A Nanobody Against a Lactococcus Nucleotidyltransferase Domain Protein

Here is our target, a nucleotidyltransferase domain-containing protein from Lactococcus: MSVLSMKEIVEKIRPIIKEYQIPEVWIFGSYARNEASENSDIDLVVNSSDIDDYAFLFDLEEKIEKVLNRSVDIIEEETLYNKRTPQRERFNTSVRNEMFKLI

And here is the starting nanobody: EVQLVESGGGLVQAGGSLGLSCSASGLIFRLYAMGWYRQAPGKQREFVARIYPSGSTFYADTVKGRFTISRDNAKNTVYLQMNSLKPEDTAVYYCSSYLPPGERYWGQGTLVTVSS

This is the structural model for those sequences.
Amino acid sequence: MSVLSMKEIVEKIRPIIKEYQIPEVWIFGSYARNEASENSDIDLVVNSSDIDDYAFLFDLEEKIEKVLNRSVDIIEEETLYNKRTPQRERFNTSVRNEMFKLI
Amino acid sequence: EVQLVESGGGLVQAGGSLGLSCSASGLIFRLYAMGWYRQAPGKQREFVARIYPSGSTFYADTVKGRFTISRDNAKNTVYLQMNSLKPEDTAVYYCSSYLPPGERYWGQGTLVTVSS
Repeated sequence: MSVLSMKEIVEKIRPIIKEYQIPEVWIFGSYARNEASENSDIDLVVNSSDIDDYAFLFDLEEKIEKVLNRSVDIIEEETLYNKRTPQRERFNTSVRNEMFKLI
Repeated sequence: EVQLVESGGGLVQAGGSLGLSCSASGLIFRLYAMGWYRQAPGKQREFVARIYPSGSTFYADTVKGRFTISRDNAKNTVYLQMNSLKPEDTAVYYCSSYLPPGERYWGQGTLVTVSS
């Protein structure tokens, strides 16, 4: 119901991050901009060089959503450097400029 | 080209029910997580419900127990059954699709108006 604090997010996701062997996690979007409301998504970037399986990413996302009780969107860090289109590059640049490390 | 087309919106009395559907094309539907978001006038878009390829679902607290998301992979269609509707459910409802690490796709939206 309320906006989660960064401390609460870290505490709740750390066991899952360890289980999935994710070395780094960043946050972006409204939470990173301090503009979140009670209905805001939690937008995360993860660094996982061993993940080529979208089922793994869906499973990770589901676990984090359950523990936070908030909608979670997860993107892989490497996609932030994929320059497929000008629109994608604008999105990637925006995320890189605002994201900050949680783990 | 991915296209998501919502239908089923309309005017309904408070306490009533309404079913939305979203037809998807240009994607391998069974691999995507599908979802619904909504945006009321003057407000930010908010999450409503999501259904994963596994069939697992997740709902916003404001709709739990009243809304049900489901999918029919044979018809490339995701549904949102809305029961016990309230005036605060009035919004444009958007279908979404997502398959990591790819991009998220959006429909054009369907208006739901709940009158008191």

On the target, the site combines a helical face carrying Y54, L57, F58 and the acidic E61, E62 and E65, a loop and strand running from N69 to E76, and nearby D41, T79 and R88. We number each chain sequentially, without an antibody scheme. Both have an F58, so I will say whose I mean.

The structures are all modeled, so every effect on binding is a prediction rather than a measurement. Each mutant is built on the best design so far, our baseline, and compared with it.

We begin with R50->L and F58->Y in the binder's CDR2. R50 forms salt bridges with target E61, E65 and D73, while binder F58 rests on target E65 and N69 through S71. So, this mutant versus the baseline: it is predicted to bind far more weakly. No reliable pose emerges. Removing a positive charge from among three acids is the likely problem, though the tyrosine may contribute.

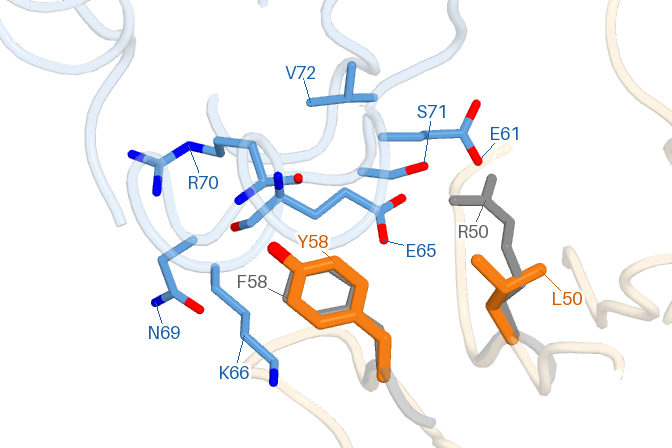
R50->L and F58->Y laid onto the baseline pose near target E61, E65 and N69 through S71, with old side chains gray, new ones orange and target residues blue. Here and below, any dashes link polar atoms that lie close in one sampled model; the discussion ignores those that don't recur across predictions.

Now take L31->I in CDR1 and S54->D in CDR2. The original residues only graze target F58 and E62, respectively. Looking at this pair, the predicted verdict is strongly unfavorable. The mutant finds no convincing placement, perhaps because the aspartate repels target E62.

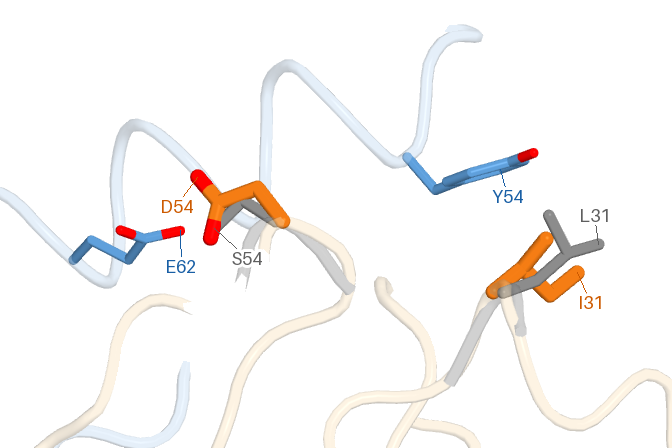
L31->I and S54->D laid onto the baseline pose near target Y54 and E62.

In CDR3, we try Y98->R and G102->F. Y98 lies against target F58 and hydrogen-bonds to the I74 backbone, while G102 makes no lasting contact. The expected effect on affinity is beneficial, and this becomes the baseline. R98 bridges to target E61 and D73, and F102 packs against target T79 and R88, with a backbone hydrogen bond to R88. Both charge pairing and added packing plausibly help.

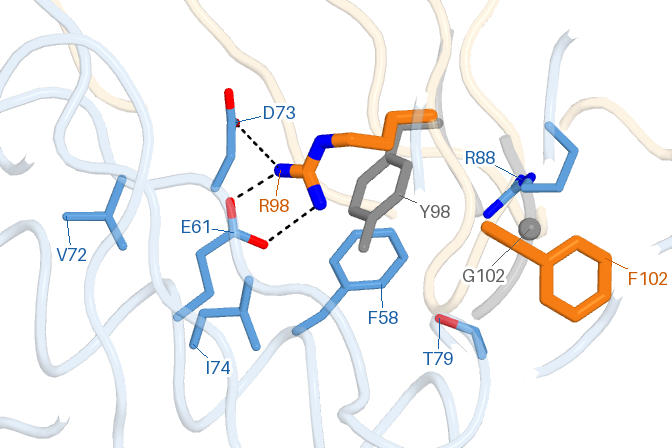
Y98->R and G102->F with target F58, E61, D73, T79 and R88.

Next come Y52->V and R98->E. Binder Y52, in CDR2, covers target F58, E61 and E62 and hydrogen-bonds to E65, while R98 holds its two salt bridges. With these mutations, affinity will probably fall sharply. There is no dependable pose. Valine is presumably too short to replace the ring, and glutamate would face two like charges.

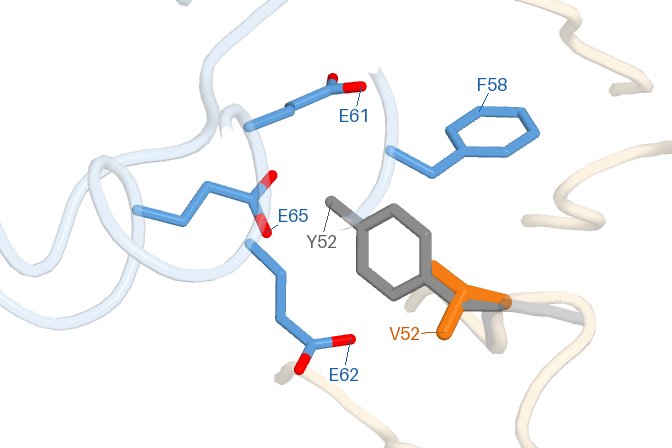
Y52->V laid onto the baseline pose near target F58, E61, E62 and E65.

Consider S54->T with R98->M. The serine brushes target E62, and the arginine pairs with E61 and D73. What this does, in the model, is reduce binding. T54 has no steady partner, and M98 only skims target F58, D73 and I74. This suggests that a long side chain at 98 cannot substitute for the positive charge.

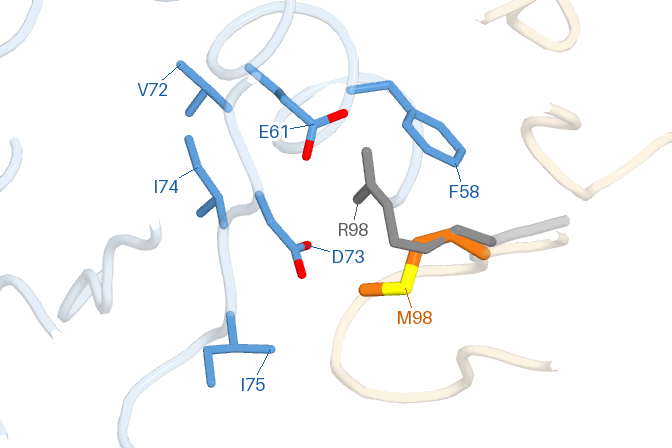
R98->M with target F58, E61, D73 and I74.

F102->R replaces the ring that sits on target T79 and R88. Against the baseline, this mutant is predicted to bind more weakly. R102 makes no stable contact, and binder R50 loses its bridge to target D73. This single mutation shows that phenylalanine is preferred here, probably because it can lie against target R88, which would repel another arginine.

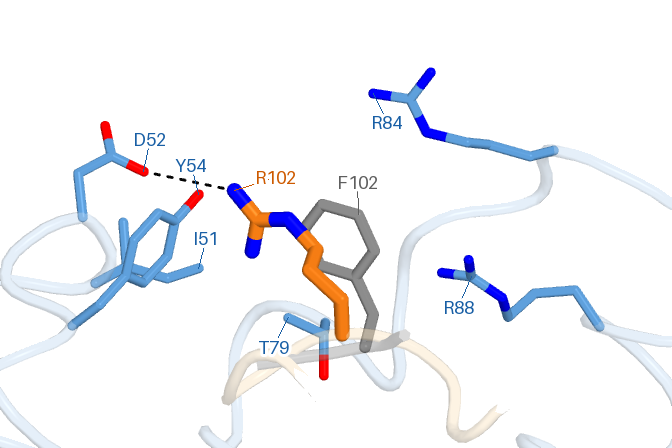
F102->R with target T79 and R88.

Back in CDR2, we have Y52->W and F58->N. These binder rings cover the target's F58-to-E65 helix and the adjoining loop, respectively. The computed verdict is strongly unfavorable. No credible pose is found. Tryptophan may be too bulky and lacks the hydroxyl, while asparagine offers less packing surface, but we cannot separate the two.

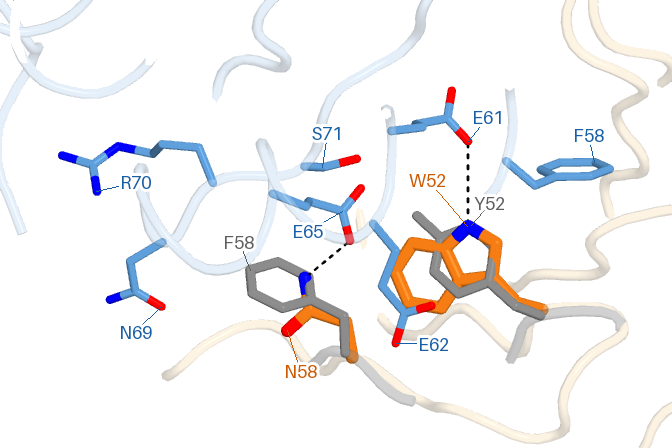
Y52->W and F58->N with target F58, E61, E62, E65 and N69 through S71.

Then we pair S56->R in CDR2 with E103->Q in CDR3. S56 hydrogen-bonds to target E62, and E103 lightly touches target R88. The predicted effect on affinity is severely detrimental. R56 packs on E62 but approaches target K66, Q103 has no lasting contact, and binder F102 loses its backbone bond to R88. Repulsion from K66 may be part of the cost.

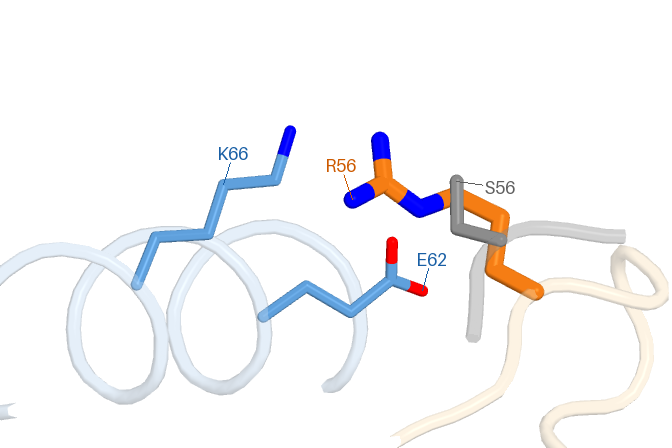
S56->R with target E62 and K66.

P100->R changes a CDR3 proline that nestles against target L57 and F58. In this case, affinity will probably decrease. The arginine packs on target Y54 instead, and binder L99 lets go of target F58. Binder S54 gains a hydrogen bond to target E62, but that apparently cannot repay the lost hydrophobic packing.

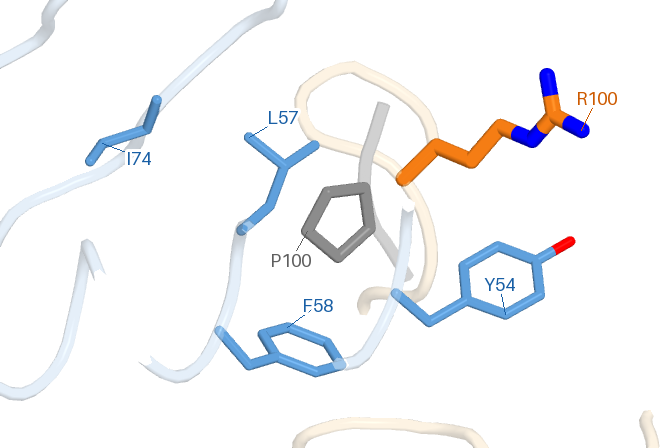
P100->R with target Y54, L57 and F58.

Now for Y52->N and S54->L. The binder's tyrosine lies along target F58, E61 and E62 and bonds to E65, while its serine just reaches E62. Basically, this is predicted to cut binding drastically, and no trustworthy pose remains. Valine, tryptophan and asparagine at 52 all share that fate, which points to tyrosine's importance, although each comes with a second mutation.

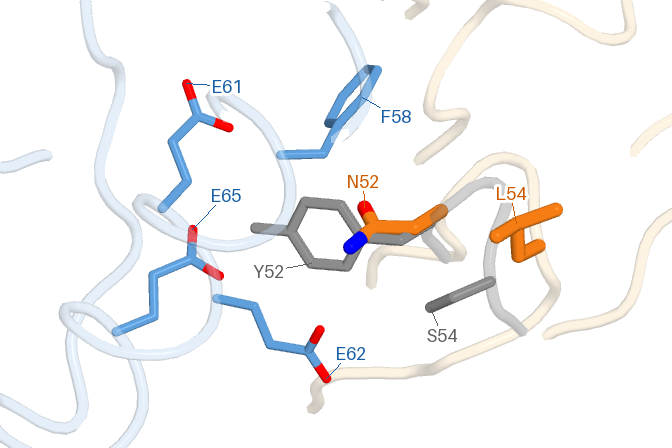
Y52->N and S54->L with target F58, E61, E62 and E65.

P101->E alters the CDR3 proline touching target I51 and T79. Compared with the baseline, the mutant is predicted to bind more tightly, so we carry it forward. E101 packs on target Y54 and T79, hydrogen-bonds to Y54, and uses its backbone to bond to R88. These polar contacts seem to outweigh binder L99 slipping off target F58.

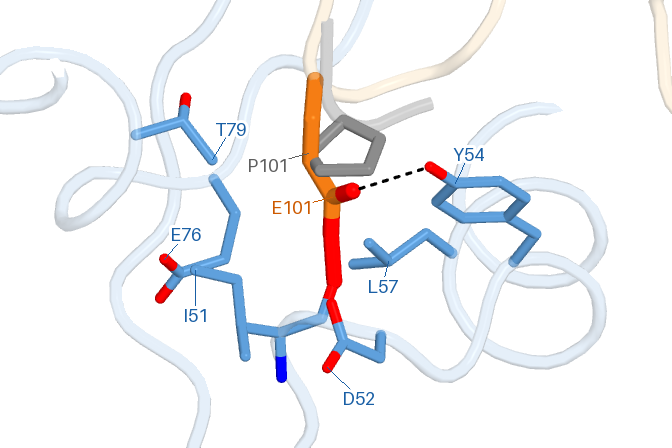
P101->E with target I51, Y54 and T79.

Next is F58->P with R104->G. Binder F58 rests on target E65, N69 and R70, and R104, in CDR3, bridges to target D73. Here the modeled verdict is unfavorable. The proline scarcely reaches E65, and the glycine has no steady contact. Other contacts shift, including a new bridge from binder R50 to target E61, but losing both a ring and a charge probably dominates.

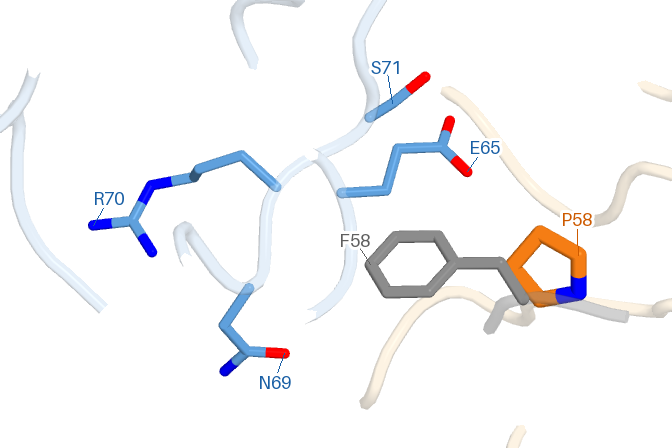
F58->P with target E65, N69, R70 and S71.

What about R50->K and R104->K? In this baseline, R50 bridges to target E65 and D73 and hydrogen-bonds to S71, while R104 pairs with D73. The expected effect is beneficial, giving us a new baseline. K50 keeps those partners and adds target E61 and the V72 backbone, while K104 reaches both D41 and D73. Binder P100 gains a backbone bond to target E76, though binder K64 loses its bond to target N69. Lysine's compact charged tip may fit these crowded acids better, at one position or both.

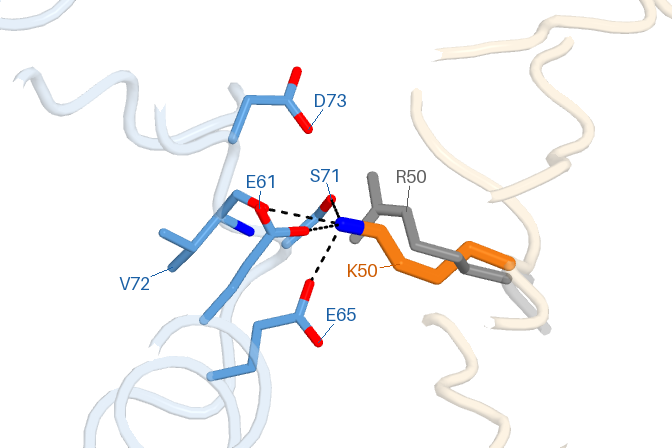
R50->K with target E61, E65, S71, V72 and D73.

We turn to A33->S in CDR1 and L99->K in CDR3, where the original residues pack on target F58 and Y54, respectively. With this pair, affinity will probably drop. Both replacements keep the same partners, so the contacts do not explain the result. Polar groups may simply be less welcome against these rings.

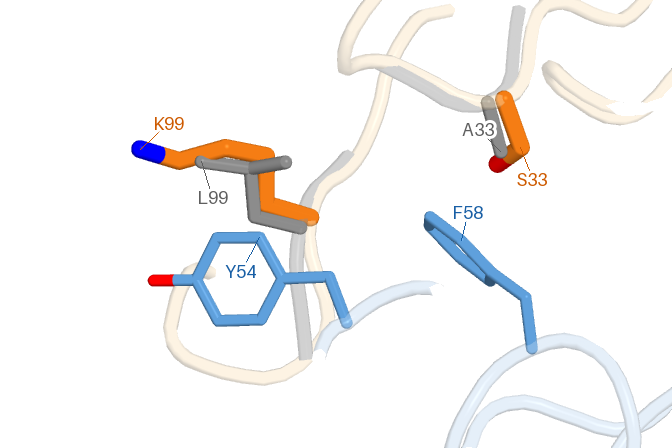
A33->S and L99->K with target Y54 and F58.

Now take S54->N and L99->E. Binder S54 grazes target E62, and L99 leans on target Y54. What this does, by prediction, is greatly reduce binding. N54 hydrogen-bonds to target E62 and E99 bridges to target R88, yet binder P100 loses its packing on L57 and its backbone bond to E76. The new salt bridge may pull CDR3 out of its seat.

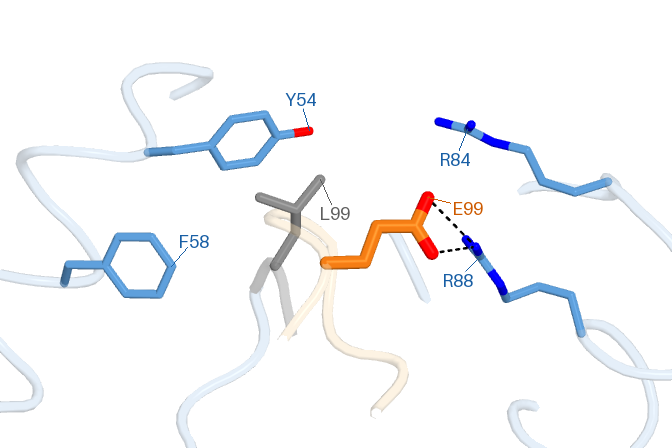
L99->E with target Y54, F58 and R88.

Then there are L31->H and P100->I. L31 lightly contacts target F58, while P100 packs on target Y54, L57 and F58 and bonds to the E76 backbone. Versus the baseline, the predicted binding is weaker. H31 packs on target Y54 and I100 keeps the proline's packing partners, but the E76 bond disappears, and binder E101 loses Y54. Proline may be holding the loop in a useful shape.

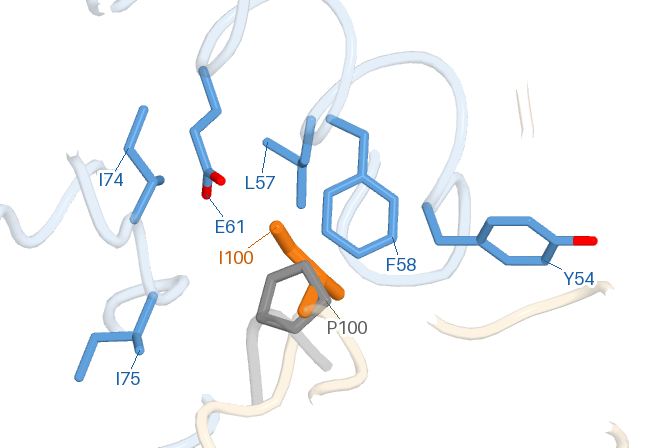
P100->I with target Y54, L57 and F58.

The best design overall therefore carries R50->K, Y98->R, P101->E, G102->F and R104->K. It is predicted to bind far better than the start, with a confidently modeled interface.

Here is its sequence: EVQLVESGGGLVQAGGSLGLSCSASGLIFRLYAMGWYRQAPGKQREFVAKIYPSGSTFYADTVKGRFTISRDNAKNTVYLQMNSLKPEDTAVYYCSSRLPEFEKYWGQGTLVTVSS

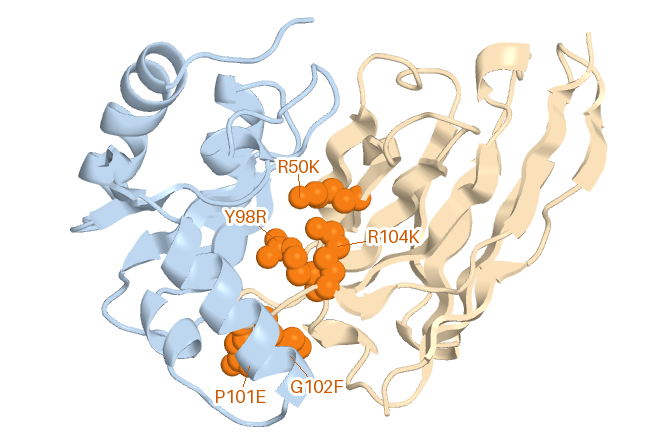
The final complex, with the target pale blue, the binder pale orange and the side chains that differ from the start as orange spheres.

So what does this target want? The predictions favor positive charge facing its E61, E65, D73 and D41, supplied by binder K50, R98 and K104. They favor aromatic rings at binder Y52, F58 and F102, and nonpolar A33, L99 and P100 against the target's Y54, L57 and F58 patch. Glutamate suits binder position 101, where it can hydrogen-bond to target Y54, and small serines remain the choice at binder 54 and 56, beside target E62.

They argue against removing or reversing those positive charges, placing arginine near target K66 or R88, and trading CDR3's hydrophobic packing for a new polar contact. Since many mutations come in pairs, the clearest evidence for individual binder residues is for P100, E101 and F102.